# Aromatic Faces and Charged Edges: A Nanobody Against a DUF3828 Protein

A site that mixes aromatic rings with charged groups poses a problem of placement: a binder must cover the rings without stranding a charge. The DUF3828 domain-containing protein of Caenorhabditis brenneri presented such a site, a helical surface bordered by loops and strands, to a nanobody. All structures and binding outcomes here were computed, and none was tested by experiment.

Target sequence: MHLQLLALLTIFIGSSGASISSKEAMKIAEKFQEELDNAIHEHTSHKLPIITDDFVYEDCVKYGSPKYEQARFLWIFYKFAPARGVLEARVDKDHLIYKVSYGGDGNVEMTLIAQEDGSWKLEKALMYEC

Starting nanobody: QVQLVESVGGLVQPGDSLRLSCAASGPTVNIDLMAWFRQVPGKEREFVSHIVSDGITYYADSVEGRFTISRDSAKRTVYLQMNTLAPEDTAAYYCAAEWLPPGYTSFKGIKRSWGQGTLVTVSS

Co-folded model of the target and the binder:
Amino acid sequence: MHLQLLALLTIFIGSSGASISSKEAMKIAEKFQEELDNAIHEHTSHKLPIITDDFVYEDCVKYGSPKYEQARFLWIFYKFAPARGVLEARVDKDHLIYKVSYGGDGNVEMTLIAQEDGSWKLEKALMYEC
Amino acid sequence: QVQLVESVGGLVQPGDSLRLSCAASGPTVNIDLMAWFRQVPGKEREFVSHIVSDGITYYADSVEGRFTISRDSAKRTVYLQMNTLAPEDTAAYYCAAEWLPPGYTSFKGIKRSWGQGTLVTVSS
């Protein structure tokens, strides 16, 4: 399949963000979370290709270094994966925002960014309770 | 409360090596992550390196290839071997530790501690 056709088809089908329901967003989020959990368990390097280079992980303490934030994210999620479930999801333009539970009363908000090939990458993870 | 004590830093020449250590004391908990940060006066504290209890390591781009982090789990100690030191490595170096206390099953239970810092000066 030609790259231009795939990109156009992906944009045309996937870029109807105003019409993407929360049910459809949930399906995308659940699939991504499964891929993330699998990638974390099978990691063979310090960096996962489904995470953006400028990824940010935030909790109550920020150290101002994207590389450290990715390393902390990977350590935490390796310890608690797999997720217990995606709680809710929505699409905002080329971003998908979802909440996921890893058990207990702690939830994480994930922000995905759409790629030209129709895939998604993790751009931000926020632990929004202290 | 877990307390962290860094070794004495030092004044060195460009090209020299220096090894820092950081020992954890206090409650006998398994420390999940130990890290090094550094801070130049007037700038924000920046990440240098960390090591997870399973042995996985990460490095800031500015030190990768020159610095090596390691740990001795029996002594609850982390080390930073700093090779090929340059004036831009001059900073206060801080040790940090994170752990999940026994009985906690969620992210909210993660605890962290900081050392008080040790000065490394590389003459210009």

Numbering is sequential along each chain, not by an antibody scheme. Each step mutated the nanobody that was then the running best.

## Step 1: Asp32Tyr

Asp32, in CDR1, lay against target Trp75 and formed a salt bridge with target Lys79. The predicted effect of Asp32Tyr on binding was essentially nil, and the running best stood. Tyrosine kept the tryptophan contact but lost the bridge, which was apparently dispensable.

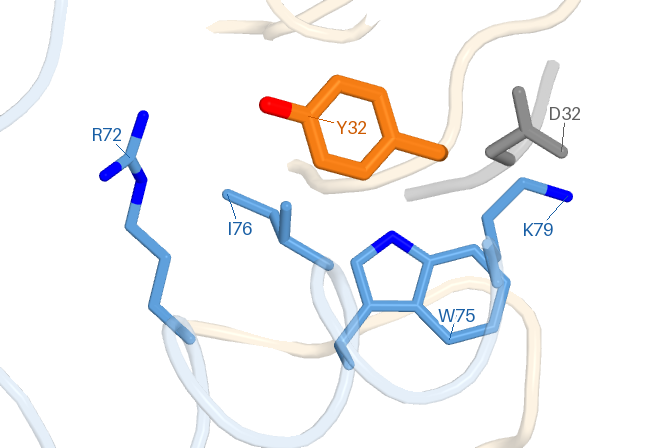
Asp32Tyr near target Trp75 and Lys79, with the old side chain gray, the new one orange and target residues blue. These views use one predicted model apiece and draw its polar contacts as dashes; the text goes by what most predictions agree on, which may be fewer bonds.

## Step 2: Glu98Phe/Thr105Ile/Ser106Leu

In CDR3, Glu98 hydrogen-bonded to target Tyr68, paired with Arg72 and touched Trp75, while Thr105 and Ser106 grazed target Phe80. Predicted affinity fell, and the variant was dropped. No reliable complex emerged, though phenylalanine could not have preserved the glutamate's polar bonds.

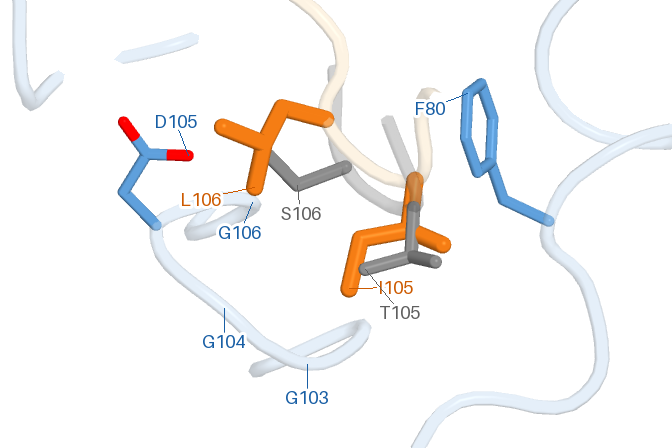
Ser106Leu and Thr105Ile beside target Phe80 and Gly103 through Gly106.

## Step 3: Tyr58Ile/Phe107Arg

Tyr58, in CDR2, touched target His46 and Ala71 and hydrogen-bonded to the His46 backbone. Phe107, in CDR3, occupied a hydrophobic patch including target Ile76, Phe77, Phe80, Tyr102 and Met127. The variant showed reduced binding in the model and was discarded. Its placement was uncertain, but burying arginine's charge in that patch would plausibly be costly.

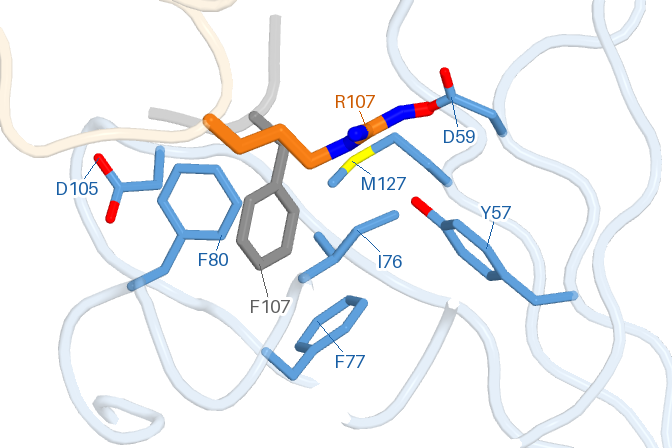
Phe107Arg among target Ile76, Phe77, Phe80 and Met127.

## Step 4: Asp32Gly

This mutation removed the side chain that met target Trp75 and Lys79. Modelled binding held steady, leaving the running best unchanged. Glycine only brushed Trp75, again suggesting that position 32 contributed little.

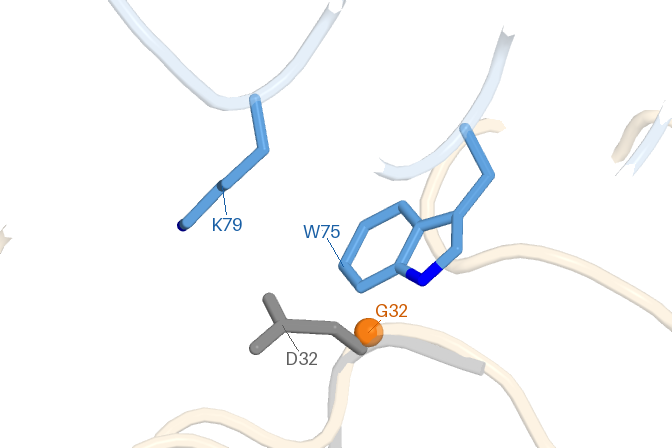
Asp32Gly beside target Trp75 and Lys79.

## Step 5: Glu98Met/Ser106Phe

Glu98 was the partner of target Arg72, and Ser106 skirted the target loop around Asp105. The predicted effect was to reduce binding, so neither mutation was kept. With no trustworthy structure, a lost salt bridge and a crowded loop both remained possible causes.

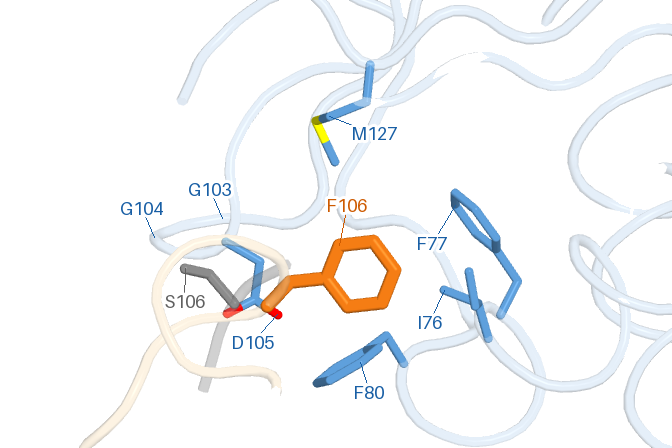
Ser106Phe near target Phe80, Gly104 and Asp105.

## Step 6: Phe107Met

The ring of Phe107 sat in the hydrophobic patch around target Phe80. For Phe107Met, predicted affinity rose, making it the running best. Methionine retained target Phe77, Phe80, Tyr102, Val108 and Met127 but lost Ile76. Its flexible, nonpolar chain may have fitted comfortably, although the contacts did not explain the gain.

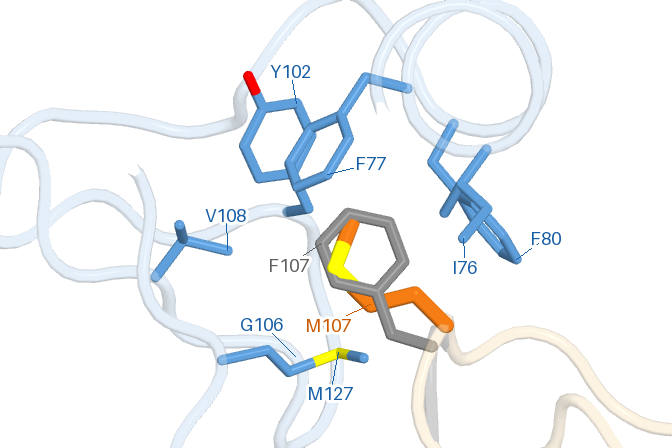
Phe107Met among target Ile76, Phe77, Phe80, Tyr102 and Met127.

## Step 7: Tyr58His/Ser106Asn/Arg112Pro

Tyr58 rested on target His46 and Ala71, and Ser106 now hydrogen-bonded to target Asp105. Arg112, in CDR3, touched target Val61 near the like charge of target Arg72. The variant showed reduced predicted binding and was set aside. No dependable arrangement was found, though proline might have distorted the base of CDR3.

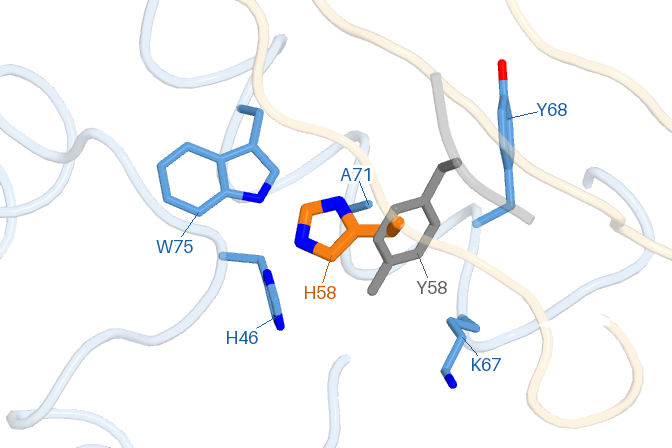
Tyr58His near target His46, Lys67 and Ala71.

## Step 8: Gly109Asp/Arg112Leu

Gly109, in CDR3, had no persistent target contact, while Arg112 lay by target Val61 and Arg72. Introducing both mutations gave much tighter predicted binding and a new running best. Leucine covered target Val61 and Tyr63, and nanobody His50 gained a hydrogen bond to target Tyr68. Relief of charge repulsion may have helped. Asp109 made no lasting contact, but it could have influenced loop shape or overall charge, and the two effects were not separated.

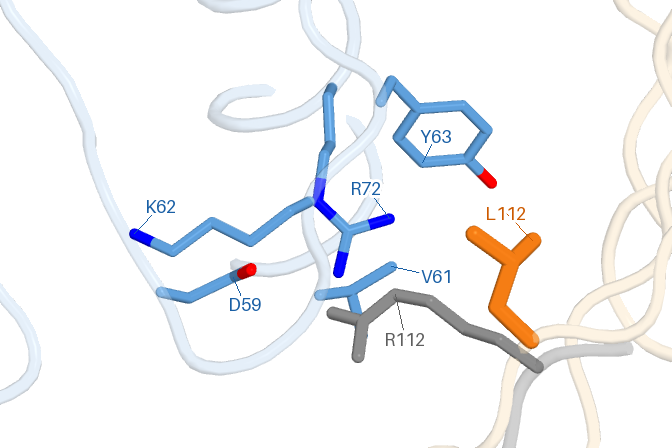
Arg112Leu beside target Val61, Tyr63 and Arg72.

## Step 9: Ala96Tyr/Glu98Tyr

Ala96, in CDR3, grazed target Tyr63, while Glu98 now hydrogen-bonded to that residue and still paired with Arg72. The predicted effect was to reduce binding sharply, and the pair was rejected. No credible complex was obtained; the added rings may have crowded the site while eliminating the salt bridge.

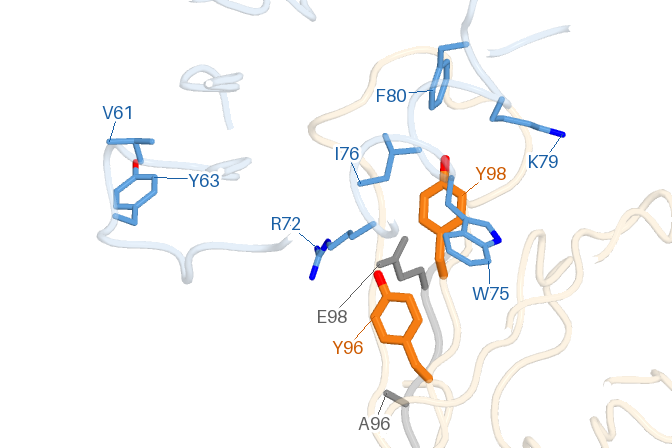
Glu98Tyr and Ala96Tyr near target Tyr63, Arg72 and Trp75.

## Step 10: Ser53Thr/Leu112Phe

Ser53, in CDR2, brushed target Trp75, and Leu112 covered target Val61 and Tyr63. Predicted affinity fell steeply, so the running best stood. Thr53 made no stable contact. Phe112 kept leucine's partners, but the hydrogen bond from nanobody His50 to target Tyr68 vanished, perhaps because the rigid ring displaced its neighbors.

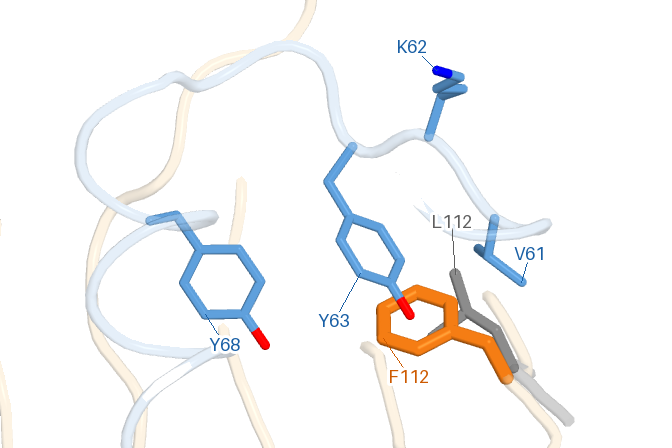
Leu112Phe beside target Val61, Tyr63 and Tyr68.

## Step 11: Glu98Asp/Thr105Ser

Glu98 engaged target Tyr63 and Arg72, while Thr105 lightly met target Phe80 and Gly103. The variant showed greatly reduced binding in the model and was dropped. Aspartate preserved the glutamate's interactions, but nanobody Ser106 and Lys108 lost their contacts with target Asp105. The shorter acid may have pulled CDR3 out of position, although Ser105 could also have been responsible.

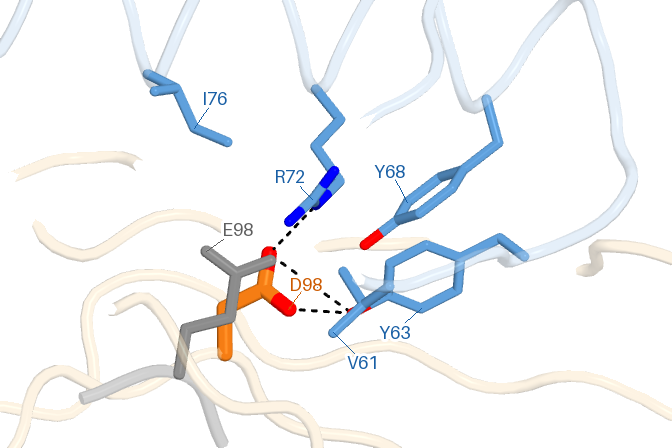
Glu98Asp near target Tyr63, Tyr68 and Arg72.

## Step 12: Ser53Ile/Ser106Ile

Ser53 bordered target Trp75, and Ser106 hydrogen-bonded to target Asp105. Introducing the isoleucines gave looser predicted binding, and neither was retained. Ile53 still only grazed the tryptophan. Ile106 set hydrocarbon against the carboxylate, probably a poor exchange for a hydrogen bond.

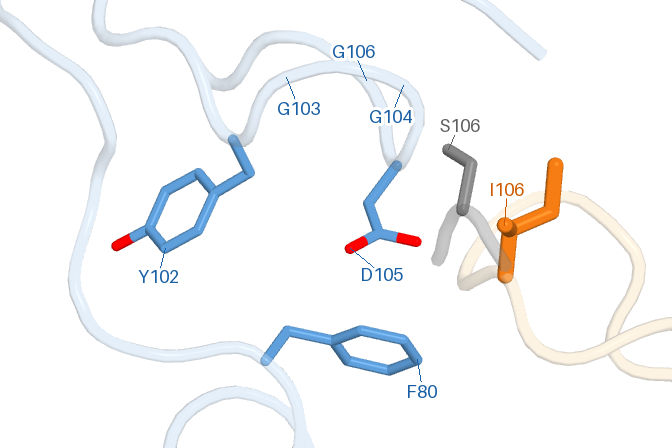
Ser106Ile beside target Phe80, Gly104 and Asp105.

## Step 13: Ser106Asn/Met107Tyr

Ser106 bonded to target Asp105, while Met107 touched target Ile76, Phe80, Tyr102, Gly106 and Met127. The predicted effect was a large reduction in binding, and the variant was discarded. Asn106 bonded instead to the backbone of target Gly104. Tyr107 kept only Ile76 and Phe80, suggesting that its hydroxyl was unwelcome deeper in the patch.

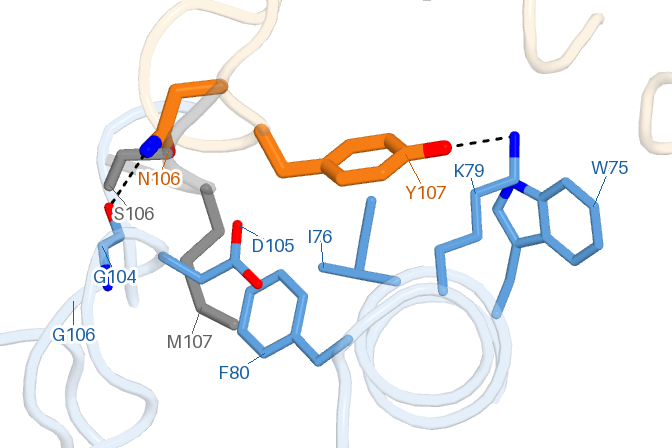
Met107Tyr and Ser106Asn near target Ile76, Phe80, Gly104 and Asp105.

## Step 14: Tyr58Asp/Met107Phe/Leu112Arg

Tyr58 touched target His46 and Ala71, Met107 filled the hydrophobic patch, and Leu112 covered target Val61 and Tyr63. Predicted affinity rose, and this variant became the running best. The nanobody shifted, Asp58 formed a salt bridge with target Lys67, and Phe107 added target Phe77. Nanobody Leu33, in CDR1, gained target Tyr68, Ala71 and Arg72.

Two of these mutations restored starting residues, and Arg112 again approached target Arg72. The new bridge and altered seating may have outweighed that repulsion, but no mutation was tested alone.

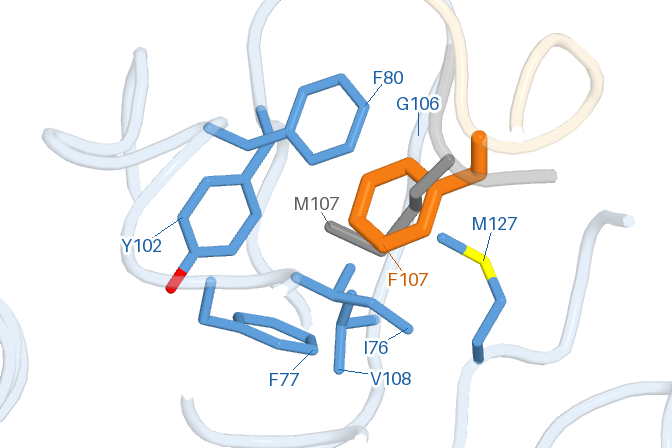
Met107Phe among target Ile76, Phe77, Phe80, Tyr102 and Met127.

## Step 15: Glu98Phe/Phe107Met/Arg112Asp

Glu98 hydrogen-bonded to target Tyr63 and Trp75 and paired with Arg72. Phe107 occupied the patch, and Arg112 touched target Val61. The variant showed far weaker predicted binding and was rejected. The nanobody moved again, with Met107 keeping the patch contacts and Asp112 finding no regular partner. Phe98 lay against target Arg72 and Trp75 without the polar bonds, a likely contributor to the loss.

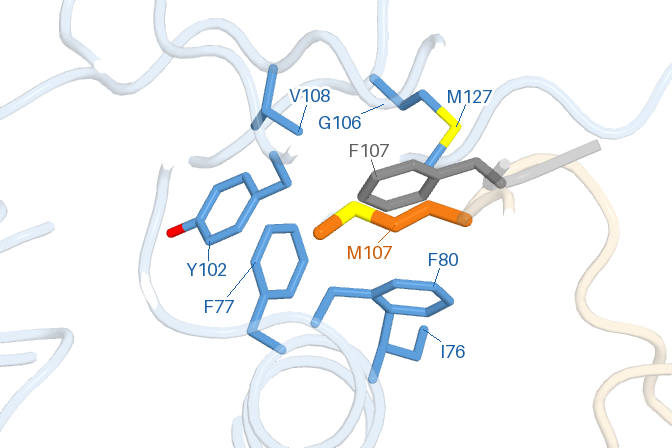
Phe107Met among target Phe77, Phe80, Tyr102 and Met127.

## Step 16: Asp58Tyr/Trp99Tyr/Leu100Thr

Asp58 paired with target Lys67. In CDR3, Trp99 brushed target Trp75, and Leu100 covered target Trp75, Lys79 and Phe80. Introducing these mutations gave much looser predicted binding, so the running best stood. Tyr58 returned to target His46 and Ala71 without the bridge, Tyr99 made no lasting contact, and Thr100 merely grazed Lys79. Lost charge pairing and lost nonpolar cover probably both mattered.

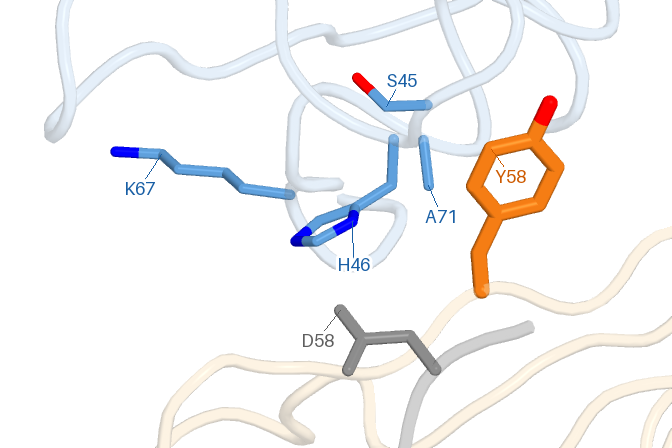
Asp58Tyr near target Ser45, His46, Lys67 and Ala71.

## The resulting complex

The best design overall came from step 14, and its predicted binding far exceeded that of the start. Its only net mutations were Tyr58Asp/Gly109Asp.

Final nanobody: QVQLVESVGGLVQPGDSLRLSCAASGPTVNIDLMAWFRQVPGKEREFVSHIVSDGITDYADSVEGRFTISRDSAKRTVYLQMNTLAPEDTAAYYCAAEWLPPGYTSFKDIKRSWGQGTLVTVSS

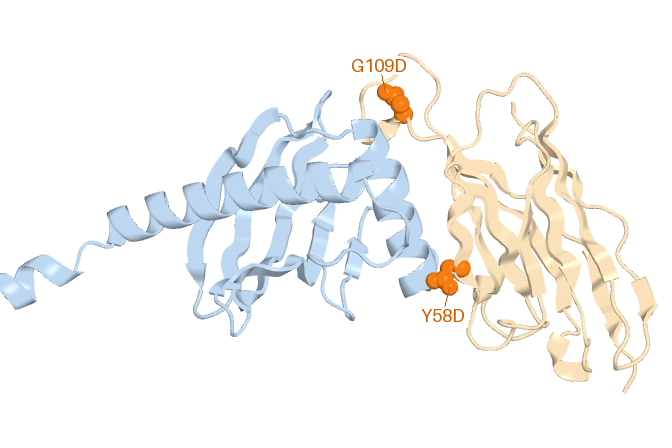
The final complex, with the target pale blue, the nanobody pale orange and the side chains that differ from the start as orange spheres.

## What the target wants

The predictions favored a nonpolar center with complementary charges around it. At nanobody position 107, phenylalanine or methionine suited the patch around target Phe80, whereas variants carrying arginine or tyrosine fared worse. Nanobody Leu33, Leu100 and Ile110 covered the helical face around target Trp75, and framework Phe37, Phe47 and Trp114 met the region of target Tyr63 and Tyr68.

Among polar positions, the models favored glutamate at 98 opposite target Arg72, aspartate at 58 opposite target Lys67, and serine at 106 beside target Asp105. Every variant replacing Glu98 or Ser106 lost ground, though each also carried other mutations. Asp109 accompanied the gains without a steady contact of its own. Position 112 accepted leucine or arginine depending on context, and position 32 was tolerant.

The predictions argued against putting polar groups into the hydrophobic patch, shrinking Leu100, or trading well-placed polar bonds for hydrophobic bulk.